Client: My target is a Tir chaperone (CesT) family protein: MRQLEQVLAEFGRDIGLQGLEPGASGDVQLRLASGALLGASMQGEEVVLHYAEPVQFDTARLVFKGMQRVAQSETAADPVQIGWRQTAQGEWLVAGTRLPLERLNAREVHRLGGHLQTWLAQLR

My starting binder is this nanobody: QVQLVESGGGLVQTGGSLRLSCAASGRTSSTNAMGWFRQAPGKEREFVSSINWILGRTFYANSVKGRFTISRDNAKNTVYLQMNSLKAEDTAVYYCAASDFLPPKGLRPEDVAYWGQGTQVTVSS

In silico complex, binder last:
Amino acid sequence: MRQLEQVLAEFGRDIGLQGLEPGASGDVQLRLASGALLGASMQGEEVVLHYAEPVQFDTARLVFKGMQRVAQSETAADPVQIGWRQTAQGEWLVAGTRLPLERLNAREVHRLGGHLQTWLAQLR
Amino acid sequence: QVQLVESGGGLVQTGGSLRLSCAASGRTSSTNAMGWFRQAPGKEREFVSSINWILGRTFYANSVKGRFTISRDNAKNTVYLQMNSLKAEDTAVYYCAASDFLPPKGLRPEDVAYWGQGTQVTVSS
Repeated sequence: MRQLEQVLAEFGRDIGLQGLEPGASGDVQLRLASGALLGASMQGEEVVLHYAEPVQFDTARLVFKGMQRVAQSETAADPVQIGWRQTAQGEWLVAGTRLPLERLNAREVHRLGGHLQTWLAQLR
Repeated sequence: QVQLVESGGGLVQTGGSLRLSCAASGRTSSTNAMGWFRQAPGKEREFVSSINWILGRTFYANSVKGRFTISRDNAKNTVYLQMNSLKAEDTAVYYCAASDFLPPKGLRPEDVAYWGQGTQVTVSS
């Protein structure tokens, strides 16, 4: 089913964006005006929503700081996982969170997307 | 996507050693952590060991600490599990696993984005 694509497309329209594109991991994503990427992929029966920001410097320090924060907040309501990616466009710091597919809608993308953005911003 | 191919399983006697390999191919720039789980018949898949790629941290289940060693070869995108002092209780199908994220306390099954097909390890007397 193309539910991920439909929900992300709806979210994109809500914020004035169009055009889903393939993500680095074969998922689907939106490119935000800031240059960040908001994407979704399936993992079993769950959706992983992920938010990626470009990183110019200090990748190892930011990743370490993020992992410390993840360890301290594993029991939080919307637990965040941190990762990194290297693409042709450079390095990215990635935050992700999981939700059941049946709870995926544009409102949840708004809420969790903002959560991930704020979460990463607090590492800098 | 990422494909994981295990090798090195087989039959070995108690006290023996075996080395498992797992090669990752495809879009390997997304592999943040790799590791091994195992599953004996009638039991749940259980964590064995994992290694984080960018920071190099390693994690082990208590049942294998001191006997198993995880390592990696970044050039080949391959992780290895050196299994020494093998016991009958180590008999299981061993699965390679990979995550798109860096777990602070080793991989959990729910964090795994990619699974290998598994390789049988049988430890006999």

Where is the site?

Consultant: It spans a helical face of the target, including Val63, Met67 and Ala71, and strands carrying Gln81 to Arg85 and Val94 to Arg98. Nanobody numbering is sequential. All structures and outcomes here are computed, with no experimental check.

Client: Binder Phe101 rests against target Val48, Gln81, Ile82 and Gly96. Which way does affinity move with F101L?

Consultant: Downward, in the prediction. No reliable pose emerges; leucine may be too small for this patch.

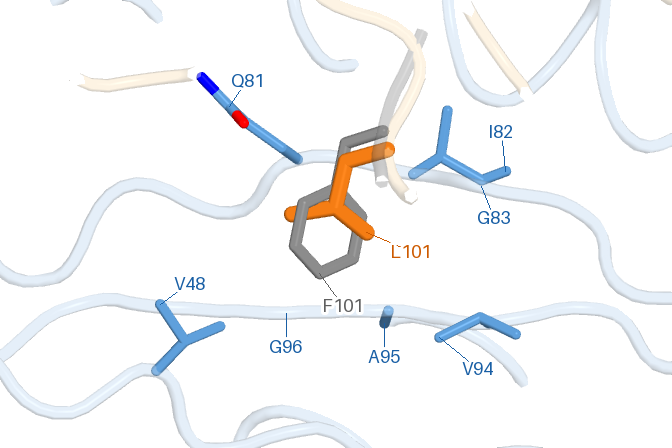
F101L by target Gln81, Ile82 and Gly96, with the old side chain gray, the new orange and the target blue. The close-ups each come from a single predicted structure, whose polar contacts are dashed; the text counts only contacts that most of the models share.

Client: Binder Pro104 touches target Val70 and Ala71, and binder Lys105 pairs with target Glu74. How would you label F101G, P104G and K105R together?

Consultant: Detrimental to predicted binding. The pose is uncertain, and two glycines probably remove packing and loosen CDR3.

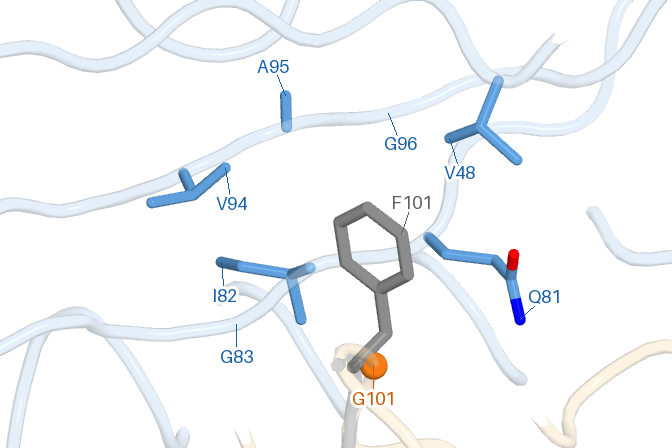
F101G overlaid on the earlier pose, near target Val48 and Ile82.

Client: Binder Leu55 contacts target Val63 and Met67. Could L55P cost some grip?

Consultant: Yes, the modelled grip loosens, with no dependable pose. Proline may distort CDR2.

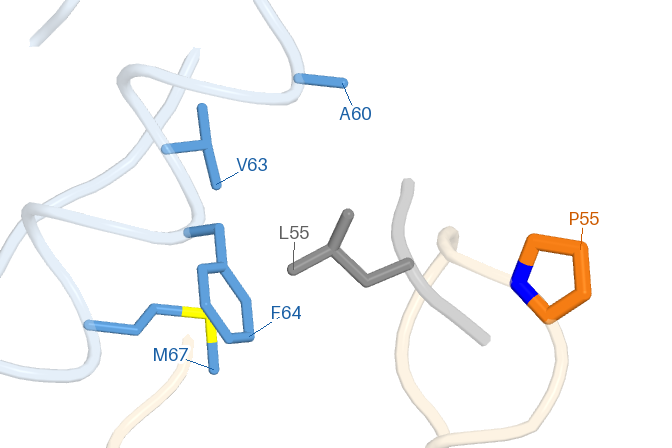
L55P overlaid on the earlier pose, near target Val63 and Met67.

Client: Binder Glu110 makes backbone hydrogen bonds with target Gln43 and Arg98. What does E110R do?

Consultant: Predicted affinity rises, making this variant the running best. Arg110 forms a salt bridge with target Glu46, which plausibly outweighs sitting near the target's positive Arg98 and losing a hydrogen bond from binder Gln1.

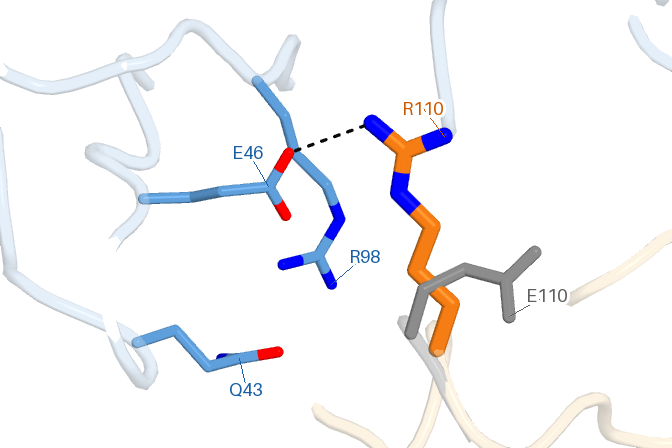
E110R with target Gln43, Glu46 and Arg98.

Client: Binder Ile54 leans on target Trp84. Is binding impaired by I54V with F101Y and P104G, at those strand and helix contacts?

Consultant: Yes, predicted binding is badly impaired. No trustworthy pose remains, and no single mutation can be blamed.

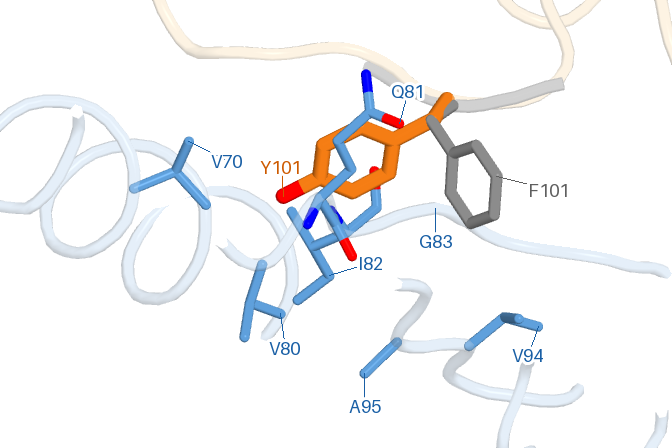
F101Y overlaid on the earlier pose, near target Gln81 and Val94.

Client: Which way does R110S, removing the bridge to target Glu46, move affinity?

Consultant: Sharply downward, as modelled. The pose is unresolved, but this suggests arginine contributes something beyond simply replacing glutamate.

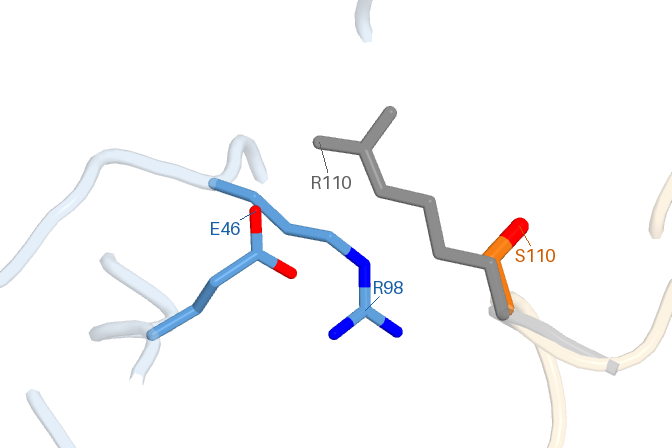
R110S overlaid on the earlier pose, near target Glu46 and Arg98.

Client: Binder Asn32 touches target Gly83 and hydrogen-bonds to the Trp84 backbone; binder Ala113 grazes target Gln43. What label fits N32F and A113D, with F101R and P104I at the CDR3 packing positions?

Consultant: Strongly detrimental, by prediction, with no clear pose. Burying a charge at 101 or losing asparagine's hydrogen bond could contribute.

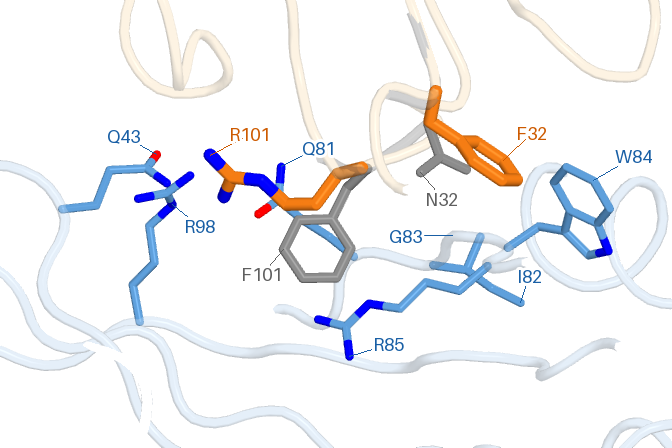
F101R and N32F overlaid on the earlier pose, near target Gly83 and Trp84.

Client: Binder Ser30 and Val112 skim target Arg85 and Gln43, respectively. Could S30Q and V112H, with I54Y and F101M at the strand contacts, cost grip?

Consultant: Yes, the computed grip loosens greatly. Without a credible pose, crowding by tyrosine or losing the ring at 101 are only guesses.

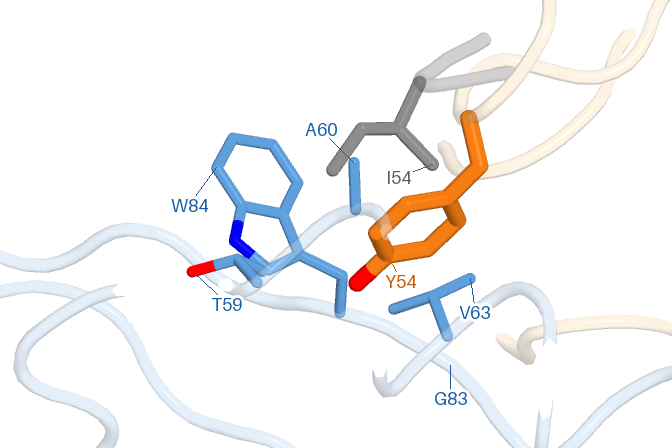
I54Y overlaid on the earlier pose, near target Val63 and Trp84.

Client: Binder Asn52 and Arg57 brush target Met67, Arg57 also Phe64. Binder Phe101 lies on the strands, and Lys105 now scarcely reaches target Glu74. What follows from N52T, R57L, F101W and K105R?

Consultant: Predicted affinity rises, and all four join the running best. Trp101 spreads over target Gln81 to Gly83 and Val94 to Gly96, where the glycines probably leave room for a broad ring. Leu57 settles against target Met67, which Thr52 only brushes. Arg105 bridges to target Glu74 and hydrogen-bonds to the Ala71 backbone. Fuller packing may explain the gain, but the credit is shared.

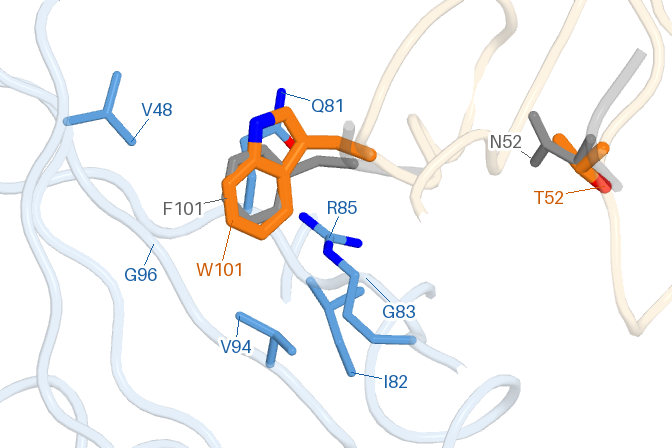
F101W and N52T with target Gln81, Gly83, Val94 and Gly96.

Client: Binder Arg110 now has a backbone hydrogen bond with target Arg98, despite their like charges. Does R110E impair binding?

Consultant: Yes, severely in the prediction, leaving no reliable pose. Those contacts don't explain it, though repulsion from target Glu46 might.

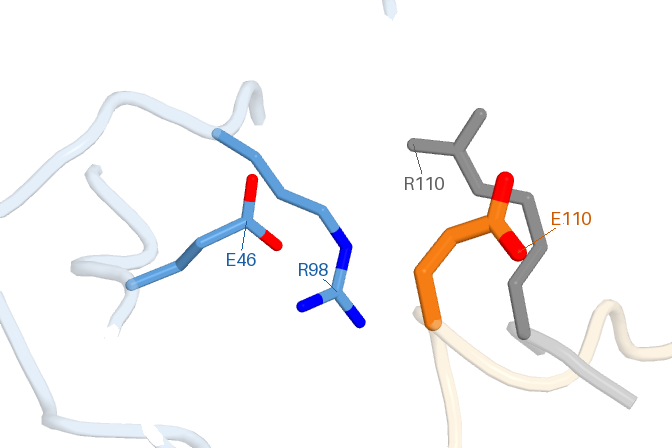
R110E with target Glu46 and Arg98.

Client: Binder Leu102 touches target Val63, Met67 and Gly83 and pairs backbones with Ile82. How would you label L102F plus W101I, P104S and R110S, which alter the strand, helix and Arg98 contacts?

Consultant: Highly detrimental to expected binding. No convincing pose appears, perhaps because so much CDR3 packing changes at once.

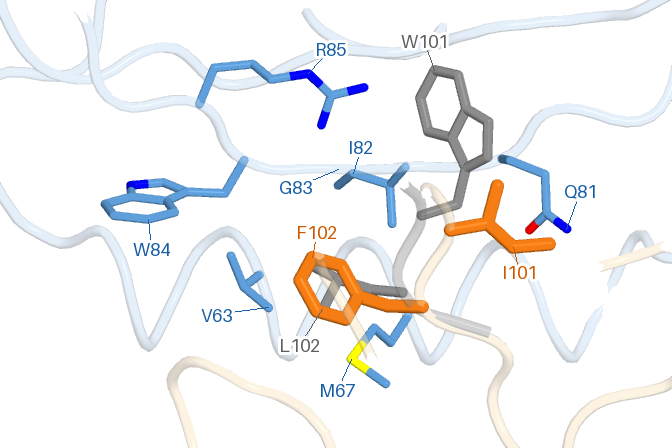
L102F and W101I overlaid on the earlier pose, near target Met67 and Ile82.

Client: Binder Arg27 grazes target Ala24, while Leu57 and Arg110 meet target Met67 and Arg98. Could R27Q, L57P and R110Q cost grip?

Consultant: Yes, the predicted grip loosens. Gln27 gains a hydrogen bond to target Ser25 and Gln110 keeps the backbone bond, but Pro57 has no lasting contact. Lost packing or lost charge may be responsible.

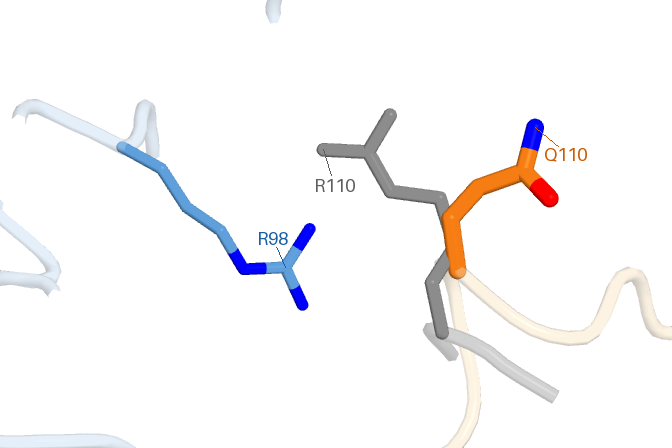
R110Q with target Arg98.

Client: Binder Asn32 and Ile54 both touch target Trp84, and Arg105 holds target Ala71 and Glu74. What happens with N32F, I54L and R105Y?

Consultant: Predicted affinity falls steeply, and the pose is uncertain. The aromatics presumably sacrifice a hydrogen bond and a salt bridge.

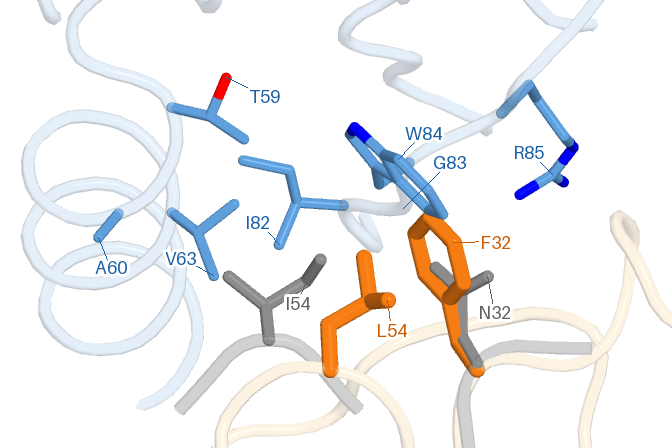
I54L and N32F overlaid on the earlier pose, near target Val63 and Trp84.

Client: Binder Leu55 sits against target Ala60, Val63 and Phe64, and Pro104 against target Met67, Val70 and Ala71. Do L55F and P104K, with N32L beside target Trp84, impair binding?

Consultant: Yes, heavily, as computed. No pose is dependable; added bulk and charge may suit this nonpolar helix poorly.

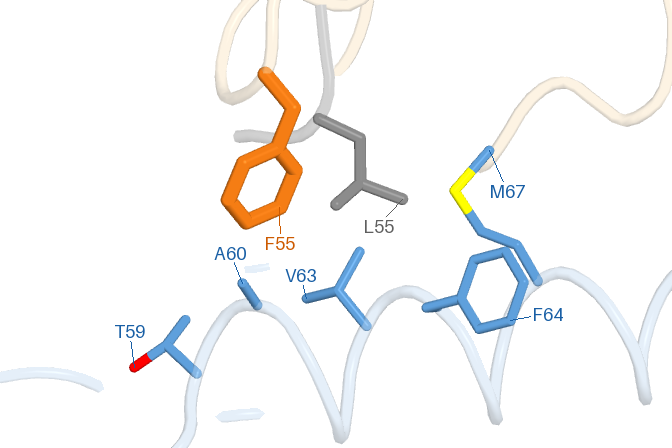
L55F overlaid on the earlier pose, near target Ala60, Val63 and Phe64.

Client: Binder Arg27 and Arg108 skim target Ala24 and Gln81, while Ile54 contacts target Val63 and Trp84. Where does affinity go with R27S, I54L and R108Q?

Consultant: Far downward, by prediction. Leu54 keeps both partners, while Ser27 and Gln108 have none. Binder Leu102 and Pro104 each lose some helix packing, though Asp111 gains a bridge to target Arg98. These contacts don't readily explain so large a drop.

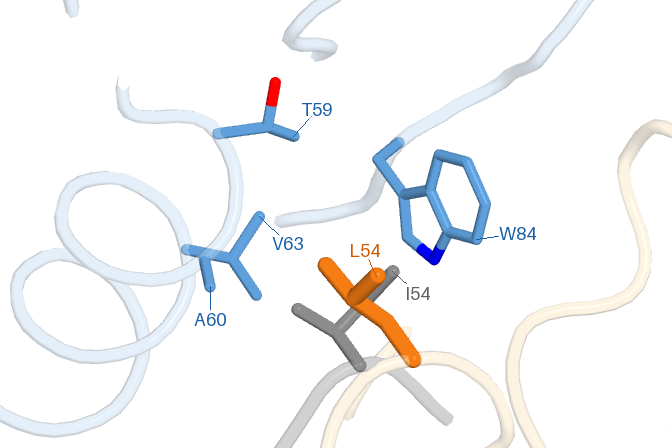
I54L with target Val63 and Trp84.

Client: Binder Asp100 has a backbone hydrogen bond with target Arg85, Leu55 lies on the helix, and Arg27 and Val112 hardly touch the target. What label fits R27Q, L55I, D100E and V112F?

Consultant: Very detrimental, as modelled. Ile55 and Glu100 keep their contacts, while Gln27 and Phe112 make no steady ones. Binder Leu57 gains target Phe64, but Pro104 leaves target Met67 and Arg105 loses its hydrogen bond. CDR3 may shift, though the cause is unclear.

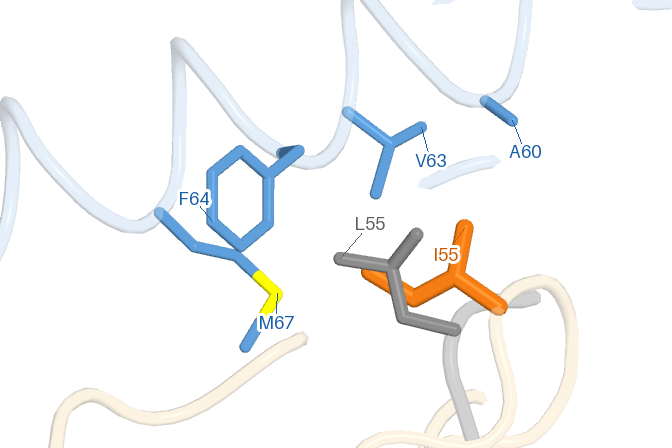
L55I with target Ala60, Val63 and Phe64.

Client: Binder Arg27 grazes target Ala24, Ser30 rests on target Arg85, and Ile54 on target Val63 and Trp84. Is binding impaired by R27H, S30T and I54V?

Consultant: Not at all; predicted binding is enhanced, and this becomes the running best. Thr30 and Val54 keep the same partners, and His27 has no stable contact. A subtly better fit is possible, but the contacts don't show why.

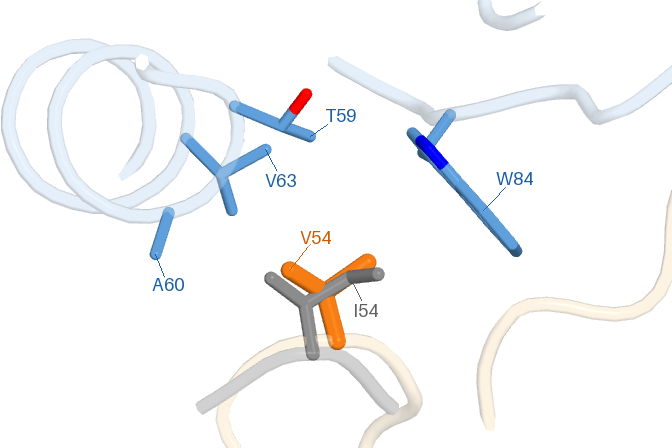
I54V with target Val63 and Trp84.

Client: Which design is best overall?

Consultant: The one carrying R27H, S30T, N52T, I54V, R57L, F101W, K105R and E110R, predicted to bind far better than the start: QVQLVESGGGLVQTGGSLRLSCAASGHTSTTNAMGWFRQAPGKEREFVSSITWVLGLTFYANSVKGRFTISRDNAKNTVYLQMNSLKAEDTAVYYCAASDWLPPRGLRPRDVAYWGQGTQVTVSS

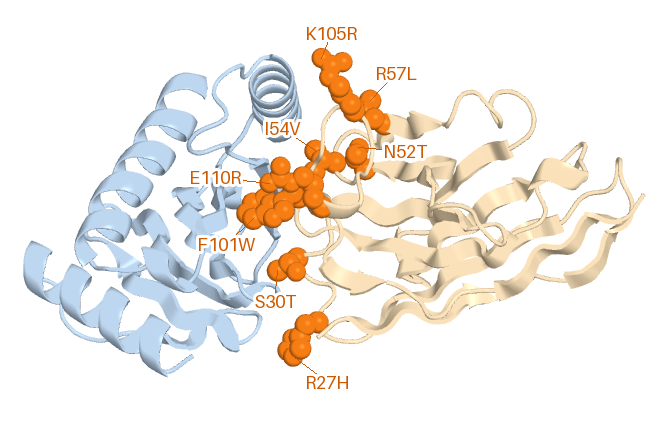
The final complex, with the target pale blue, the binder pale orange and mutated side chains as orange spheres.

Client: What does this target want from a binder?

Consultant: The predictions favor a nonpolar CDR3 core: a broad Trp101 across the strands, Leu102 pairing backbones with target Ile82, and Pro104 against the helix. In CDR2, they favor aliphatic Val54, Leu55 and Leu57 over target Trp84, Val63, Phe64 and Met67.

Around that core, the binder's small, polar Asn32 hydrogen-bonds to target Trp84 and Arg85, and binder Thr30 and Asp100 also meet that arginine. Arginine at binder position 110 is the only gain isolated by a single mutation, although its salt bridge does not persist. Likewise, binder Arg105 ends up simply resting on target Ala71.

The predictions argue against leucine at binder position 101, proline at 55, and serine or glutamate at 110. Replacing Asn32 or Pro104, or putting leucine at 54, also looks risky, though those mutations appear only alongside others.